A serine on one of the target's loops sits among several heavy-chain side chains of the starting antibody Fv. The target is a C2 domain-containing protein from an uncultured Caudovirales phage, or possibly one domain of it. All structures and outcomes here are computed, not measured.

Target: MADVEKLHYKIGLSGTYWDKKPIYSILVNDQVKETRQIDTASDEVFFVEFDCEVLEGPCTLKIRLENKENPDTVTDDTTEEFVILKDMLLNIESVEIDEIDLGNLLFTAKFIGDDPSRPVLDKCKHLGWNGAWTLEFTSPFYIWLLENI

Starting design: VH: EVQLLESGGGVVQPGGSLRLSCAASGFTLSDYTMNWVRQAPGRGLEWVSAIRDQNGRTYYADSVKGRFTISRDNSKNTLYLQMNSLRAEDTAVYYCAKMVYAGSSEYSLNGIDYWGQGTLVTVSS VL: DIVMTQSPLSLPVTPGEPASISCRSSQSLLNRYGKYNLDWYLQKPGQSPQLLIYLASKRASGVPDRFSGSGSGTDFTLKISRVEAEDVGVYYCMQSKRARLTFGQGTRLEIK

Predicted structure:
Amino acid sequence: MADVEKLHYKIGLSGTYWDKKPIYSILVNDQVKETRQIDTASDEVFFVEFDCEVLEGPCTLKIRLENKENPDTVTDDTTEEFVILKDMLLNIESVEIDEIDLGNLLFTAKFIGDDPSRPVLDKCKHLGWNGAWTLEFTSPFYIWLLENI
Amino acid sequence: EVQLLESGGGVVQPGGSLRLSCAASGFTLSDYTMNWVRQAPGRGLEWVSAIRDQNGRTYYADSVKGRFTISRDNSKNTLYLQMNSLRAEDTAVYYCAKMVYAGSSEYSLNGIDYWGQGTLVTVSS
Amino acid sequence: DIVMTQSPLSLPVTPGEPASISCRSSQSLLNRYGKYNLDWYLQKPGQSPQLLIYLASKRASGVPDRFSGSGSGTDFTLKISRVEAEDVGVYYCMQSKRARLTFGQGTRLEIK
């Protein structure tokens, strides 16, 4: 039998918005675990919890912003400076796996937009366009932790 | 893959007109502020014009204001520069340039991340 | 307009030696995110400009780590820790704080 590891995930999120509420997805090894429209107030933190089995070896945790469109960003066009007046963001506040807060390990994640002309962002916790924040880890999880502390 | 392909350059007499085109692929042109930047032979880079992503508001360098018009055709994903009343000092390679627009608080980027290969405009009598 | 001033304008270097290019803006380039809208470009001979450094200090994708950017306010520096033959070309700083983009005059880096 392939070795499997059951991990418990607790992910803190918030949405910044002024009109349309963000829709997010959470994926483990590219399997969708949740897709939901935020129902909390702007900038209010909420938590998503679930268990998921993964096979030994390379793993990914992905968090996606799904529904942003151009009008969800309002810019000031009365000046020559680039100023955003109102925006839609998906904010990644925390990630815990098996009760371990990943803390600075989250900075190994990359944010890759669906639009390839956007830059790949390191150390990004505020998602400002549609795309995937991807954290790479391995199973067994505790070995990955020891190798990256 | 992002590509910007300029065309429409050539040789023209002072007072003449040209229209430059920039065909964009790999992204939706209207989602980004687009620019024309020029470079006279042996000289540095000079910004010429921009068209804003959402509202289509246009901006021009003082040296070209009233003579050049930036526009776009979103159905063709193409940027244009109509150049009228051309002068010898307009001789340059003209680049199409894509701005990065970021709403992230950590990475507000308004710079140019992609350039075309350029098209040469020569104004000579 | 924000005036960008580069120095030196000509920079002959011996391969393997460090190089440093200065850029000064006439106004602060600090944006609302606490970052500086100052970018560095390299134009290799016969090519279009390419992005090297954005937000004063961040390397663009594929840029070797021998390139680094620093600075704040109005004073910015591009450093190359060990110059290689492929680094020849003209380096430009550019401000993007205002929509009317402005460039430094360029610094021509040459192997001597």

The prefixes H: and L: mark the binder's heavy and light chains, and unprefixed residues belong to the target. Numbering is sequential along each chain and follows no antibody scheme. Each step modifies the running best, initially the starting design, and is compared with it.

## Step 1: L:Arg32

Q: Does L:Arg32His tend to improve or spoil predicted binding?

A: It seems to do neither. In CDR-L1, histidine rests against Val83 as arginine did, so that contact does not appear to need a long, charged side chain. The substitution is not kept.

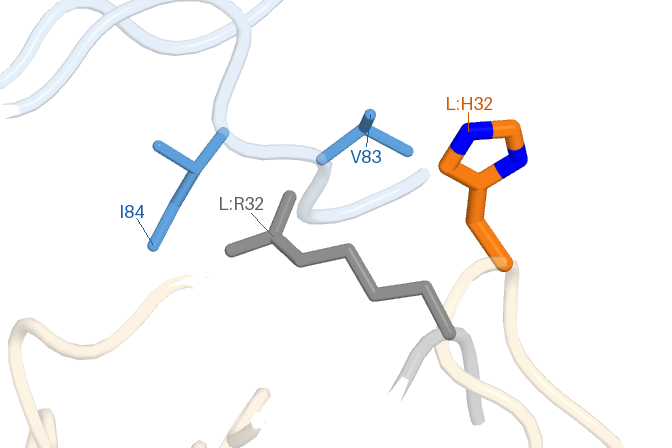
L:Arg32His with Val83 and Ile84, showing the old side chain in gray, the new one in orange and target residues in blue. Here and below, any dashes link polar atoms that lie close in one sampled model; the text follows the consensus of the predictions, so the two can differ.

## Step 2: H:Gly103

Q: Is it true that H:Gly103Tyr is predicted to bind more poorly than the running best?

A: No, predicted binding is comparable. This CDR-H3 glycine only grazes the target, whereas tyrosine packs against Thr73 and Ile84. Contacts with Glu80 also appear, but H:Tyr101 loses Thr73, so the gains may be offset. Glycine stays.

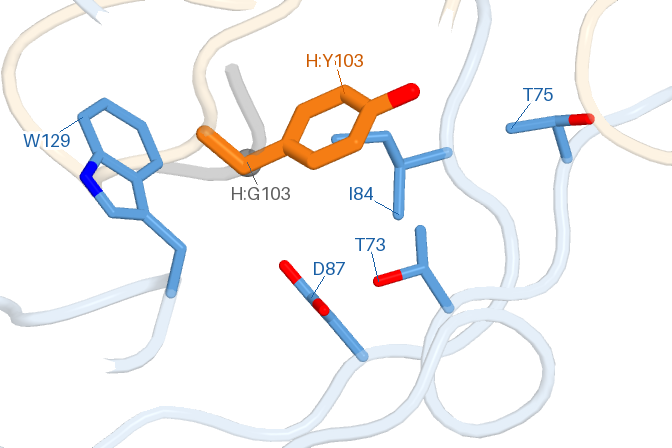
H:Gly103Tyr with Thr73, Thr75, Ile84, Asp87 and Trp129.

## Step 3: H:Asp113

Q: If the binder carried H:Asp113Val, would its predicted binding get stronger?

A: No, it would stay about the same. Both side chains merely brush Ser117 from the base of CDR-H3. Valine removes a charge but adds no interaction, and it is set aside.

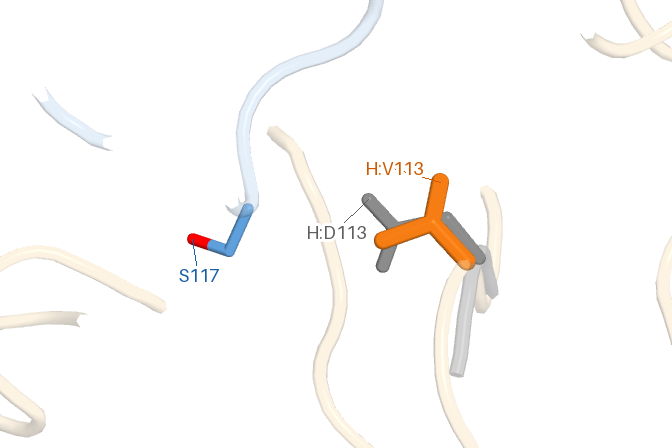
H:Asp113Val with Ser117.

## Step 4: L:Arg32 and L:Tyr33

Q: Would one anticipate L:Arg32Thr/L:Tyr33Leu to bind less well than the running best?

A: No, comparable binding is predicted. Threonine hardly reaches Val83, and leucine gives up tyrosine's faint touch on Ile84. These CDR-L1 contacts seem to contribute little in this design. Neither substitution is kept.

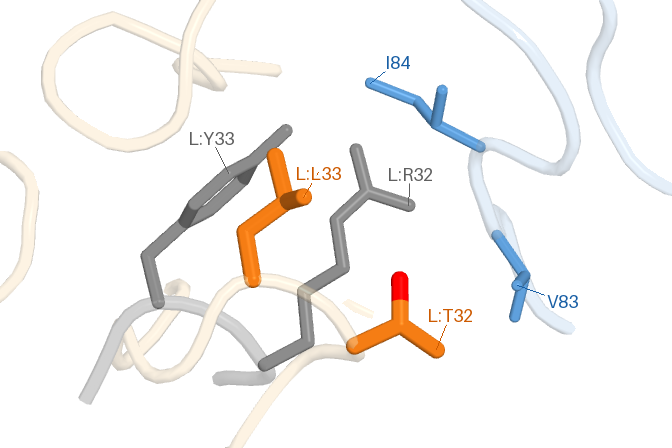
L:Arg32Thr/L:Tyr33Leu with Val83 and Ile84.

## Step 5: L:Arg32

Q: How does predicted binding shift, if at all, with L:Arg32Ser?

A: It doesn't shift appreciably. The short serine lets go of Val83, while L:Tyr33 settles against Ile84 and H:Tyr59 against Glu80. The Val83 contact looks dispensable or easily replaced. Arginine stays.

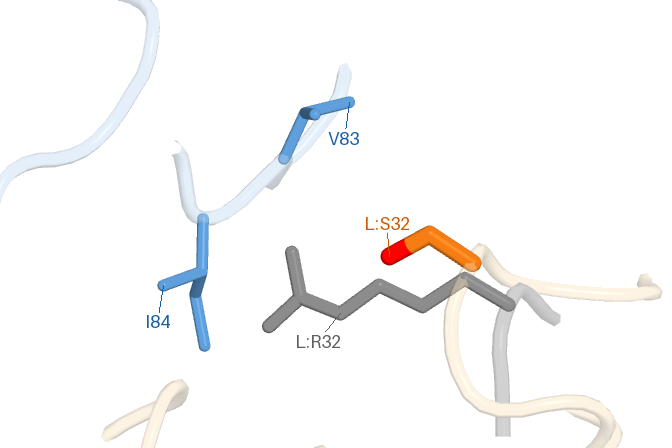
L:Arg32Ser with Val83 and Ile84.

## Step 6: H:Ser105

Q: Does H:Ser105Glu tend to help or harm binding in the model?

A: Neither, it seems. Like serine, glutamate makes no lasting contact from this CDR-H3 position, which may explain why the charge is tolerated. New contacts elsewhere, with Asp76, Asp77 and Phe82, bring no clear benefit. It is not kept.

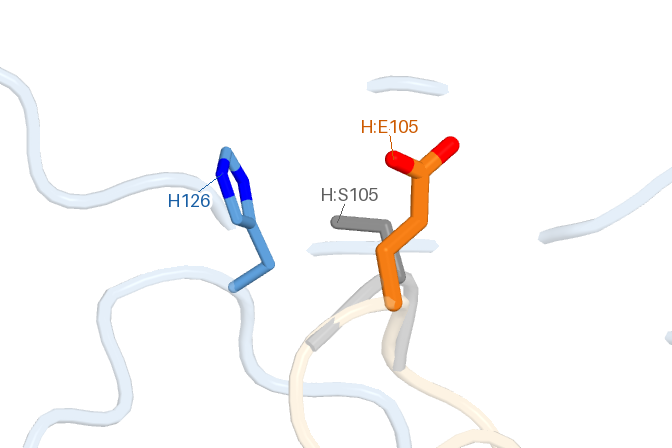
H:Ser105Glu with His126.

## Step 7: H:Met99 and H:Gly103

Q: A colleague expects H:Met99Gln/H:Gly103Pro to bind more poorly than the running best. Do the predictions agree?

A: No, predicted binding is comparable. The polar glutamine loses methionine's packing against Phe82, while proline gains packing against Gly128 and Trp129. These CDR-H3 changes may cancel, or both may matter little. Neither is kept.

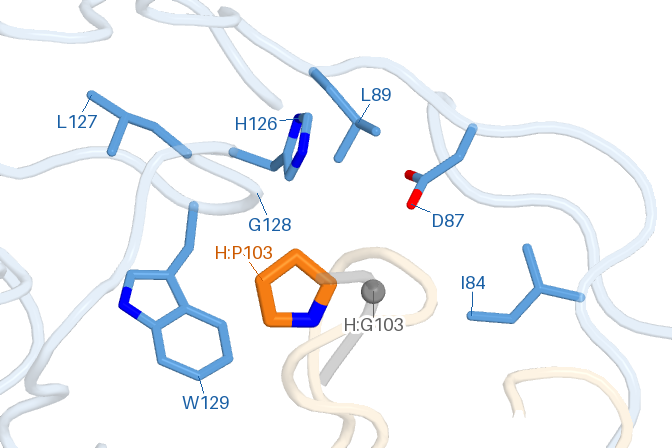
H:Gly103Pro with Ile84, Asp87, Leu89 and the stretch from His126 to Trp129.

## Step 8: H:Phe27 and H:Ser104

Q: With H:Phe27Pro/H:Ser104Arg, would predicted binding get stronger?

A: No, it would stay about the same. In CDR-H1, proline takes over phenylalanine's packing against Ser117. In CDR-H3, serine's glancing contact with His126 gives way to equally slight ones with Ile84 and Asp87, and arginine forms no salt bridge. The pair is set aside.

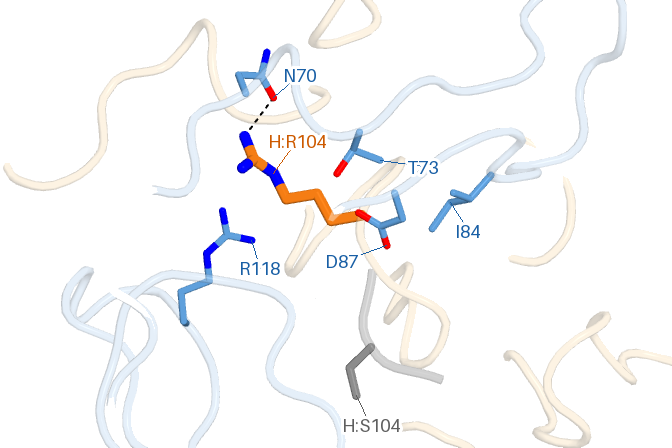
H:Ser104Arg with Asn70, Thr73, Ile84, Asp87 and Arg118, the old binder laid onto the new pose.

## Step 9: H:Lys98

Q: Would one anticipate H:Lys98Asn to bind less well than the running best?

A: Yes, far weaker binding is predicted. From the start of CDR-H3, lysine packs against Ser117 and hydrogen-bonds to both its side chain and its backbone. Asparagine is shorter and uncharged, and probably cannot do the same, although the variant's placement is too uncertain to read its contacts. Lysine stays.

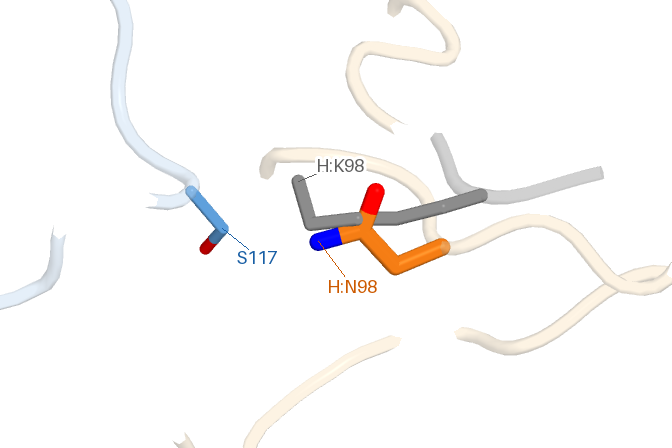
H:Lys98Asn with Ser117.

## Step 10: H:Tyr59 and L:Arg32

Q: Which way, if any, does predicted binding move with H:Tyr59His/L:Arg32His?

A: It hardly moves. H:His59, in CDR-H2, loses tyrosine's light contacts with Asp77 and Thr79. L:His32 keeps Val83 and adds a hydrogen bond to Glu81, without evident gain for the pair. Neither is kept.

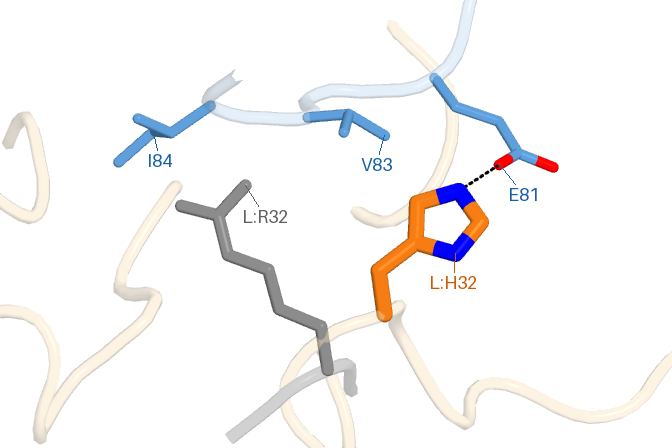
L:Arg32His with Glu81, Val83 and Ile84.

## Step 11: H:Tyr101 and L:Arg98

Q: Does H:Tyr101Phe/L:Arg98Lys tend to improve or spoil predicted binding?

A: It tends to improve it. H:Tyr101 lay against Thr73, with its backbone hydrogen-bonded to Arg118. Phenylalanine instead packs against Thr75, Phe82 and Ile84, a largely nonpolar patch that plausibly suits a ring without a hydroxyl. In CDR-L3, lysine packs against Glu81, which arginine only skimmed. The credit cannot be divided, and both substitutions enter the running best.

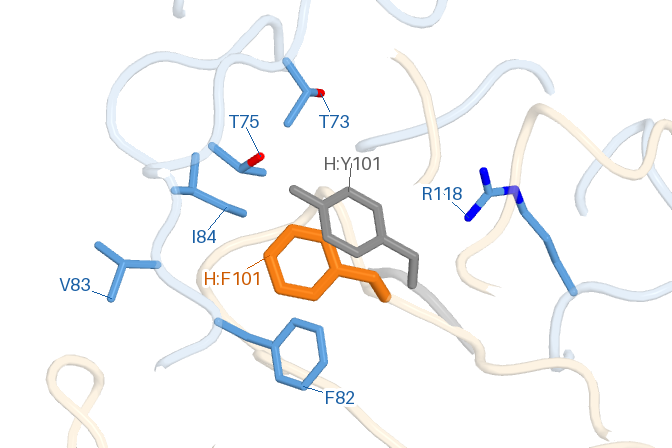
H:Tyr101Phe with Thr73, Thr75, Phe82, Val83, Ile84 and Arg118.

## Step 12: H:Asp113

Q: Is it true that H:Asp113Asn is predicted to bind more poorly than the running best?

A: No, it is predicted to bind far more strongly. Aspartate scarcely meets Ser117, whereas asparagine hydrogen-bonds to its backbone. An amide can donate a hydrogen bond, which a carboxylate cannot. Valine removed the charge without benefit in the earlier design, so the new bond is the likelier cause. The gain comes even as H:Phe101 trades Thr75 and Phe82 for Thr73. H:Asn113 is carried forward.

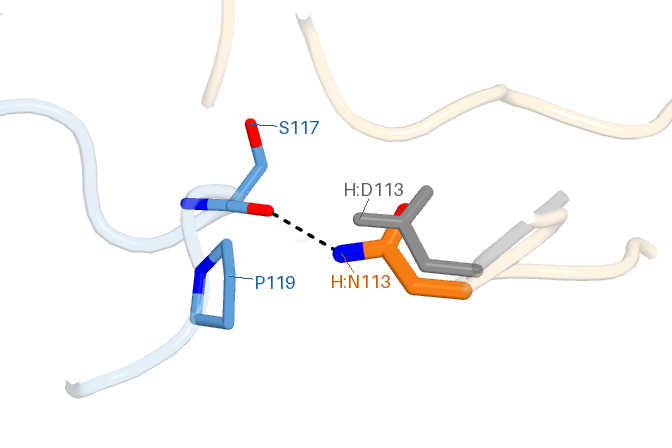
H:Asp113Asn with Ser117 and Pro119.

## Step 13: H:Tyr32 and H:Gly103

Q: If the binder carried H:Tyr32Thr/H:Gly103Met, would its predicted binding get stronger?

A: No, it would weaken greatly. The CDR-H1 tyrosine hydrogen-bonds to Asp115, Ser117 and Arg118 and packs against Arg118, and the short threonine keeps none of this. Methionine gains Ile84, while H:Phe101 loses Thr73 and H:Tyr107 loses a bond to the Lys123 backbone. Since H:Gly103 tolerated other replacements earlier, losing H:Tyr32 is the likelier cause, though it is not tested alone. Both are discarded.

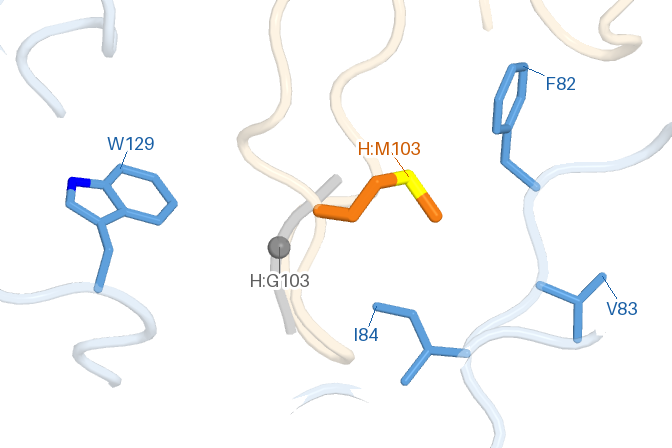
H:Gly103Met with Phe82, Val83, Ile84 and Trp129.

## Step 14: H:Tyr107 and L:Tyr33

Q: Would one anticipate H:Tyr107Phe/L:Tyr33Phe to bind less well than the running best?

A: Yes, weaker binding is predicted. In the running best, H:Tyr107 of CDR-H3 packs against Leu121 and Cys124 and hydrogen-bonds to the backbone of Asp122 and Lys123. Phenylalanine leaves all of these for Ile84. L:Phe33, also lacking a hydroxyl, loses the bond that L:Tyr33 now makes to the Ile84 backbone. Either change could be responsible, and both tyrosines stay.

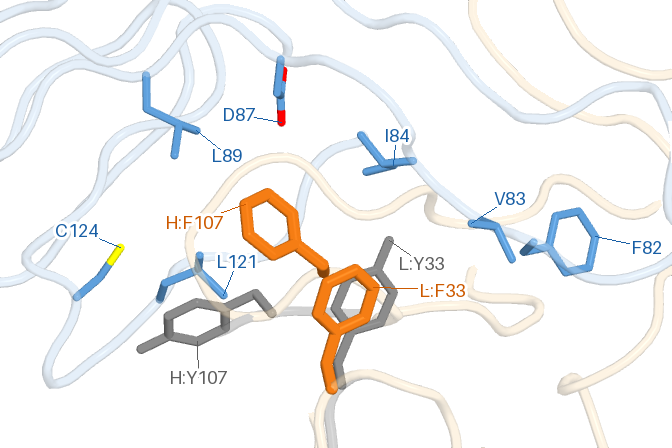
H:Tyr107Phe/L:Tyr33Phe with Phe82, Val83, Ile84, Asp87, Leu89, Leu121 and Cys124.

## Step 15: H:Tyr59 and H:Lys98

Q: How does predicted binding shift, if at all, with H:Tyr59Asn/H:Lys98His?

A: It shifts downward. H:Asn59 loses the packing that tyrosine now makes against Glu80. H:His98 still packs against Serine 117 and bonds to its side chain, but loses lysine's bond to its backbone. Together with step 9, this suggests that lysine's reach or charge matters, though H:Asn59 and contact changes elsewhere may contribute. Neither is kept.

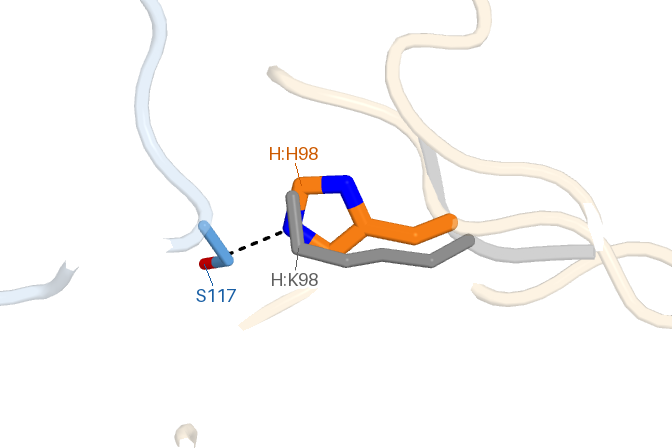
H:Lys98His with Ser117.

## Step 16: H:Gly26 and H:Tyr107

Q: Does H:Gly26Arg/H:Tyr107Met tend to help or harm predicted binding?

A: It seems to do neither. Arginine packs from CDR-H1 against Pro116, which glycine only brushed. Methionine loses Cys124 and tyrosine's backbone bonds but, unlike phenylalanine, holds on to Leu121. That packing may matter more than the hydroxyl, or arginine may be compensating. The running best is unchanged.

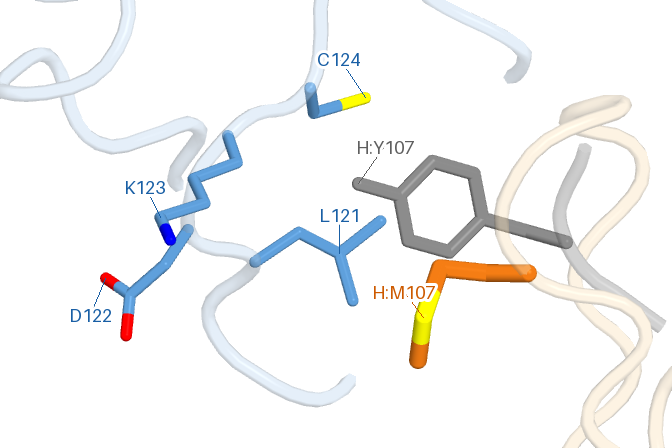
H:Tyr107Met with Leu121, Asp122, Lys123 and Cys124.

## Step 17: H:Asp31 and H:Glu106

Q: A colleague expects H:Asp31Glu/H:Glu106Asp to bind more poorly than the running best. Do the predictions agree?

A: No, stronger binding is predicted. In CDR-H3, H:Glu106 only packed against His126. The shorter aspartate packs against Cys124 too, and hydrogen-bonds to the His126 side chain and the backbone of Lys125 and His126. In CDR-H1, H:Glu31 loses aspartate's contacts with Asn70 and remains near the like charge of Asp115. Elsewhere, H:Phe101 trades Thr73 for Thr75, Phe82 and Val83, while bonds from H:Tyr32 to Ser117 and H:Tyr107 to Lys123 disappear. The contacts point toward H:Asp106, but its effect is not isolated. Both are kept.

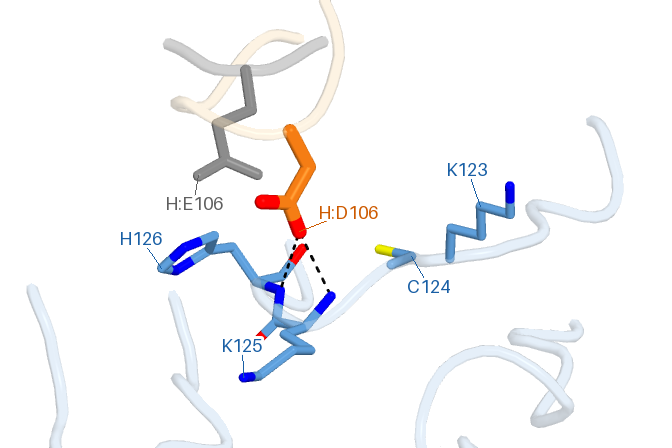
H:Glu106Asp with Lys123, Cys124, Lys125 and His126.

## What the target wants

The best design overall carries H:Asp31Glu/H:Tyr101Phe/H:Glu106Asp/H:Asp113Asn/L:Arg98Lys. It is predicted to bind far better than the start, with a confidently modelled interface.

Final design: VH: EVQLLESGGGVVQPGGSLRLSCAASGFTLSEYTMNWVRQAPGRGLEWVSAIRDQNGRTYYADSVKGRFTISRDNSKNTLYLQMNSLRAEDTAVYYCAKMVFAGSSDYSLNGINYWGQGTLVTVSS VL: DIVMTQSPLSLPVTPGEPASISCRSSQSLLNRYGKYNLDWYLQKPGQSPQLLIYLASKRASGVPDRFSGSGSGTDFTLKISRVEAEDVGVYYCMQSKKARLTFGQGTRLEIK

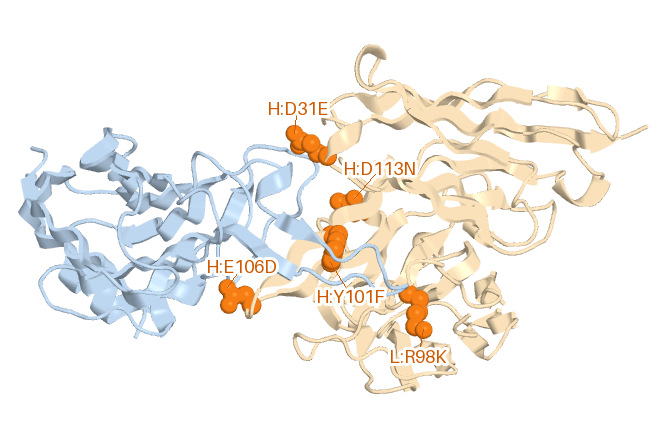
The whole final complex, with the target pale blue, the binder pale orange and side chains that differ from the start as orange spheres.

Above all, the predictions favor hydrogen bonding to the loop around Ser117. The long, charged H:Lys98 and the amide of H:Asn113 both engage its backbone, and these have the clearest support, from single substitutions. H:Tyr32 adds a ring and hydroxyl against Asp115 and Arg118.

On evidence from paired substitutions, the predictions also favor the nonpolar ring of H:Phe101 against Phe82 and Ile84, the short carboxylate of H:Asp106 beside Lys125 and His126, and a side chain such as H:Tyr107 that stays against Leu121. L:Arg32, H:Gly103 and H:Ser105 appear more tolerant, and extra contacts from a replacement need not bring a gain.

The predictions argue against shortening H:Lys98 or H:Tyr32, returning H:Asn113 to aspartate, or removing the hydroxyls of H:Tyr107 and L:Tyr33 together.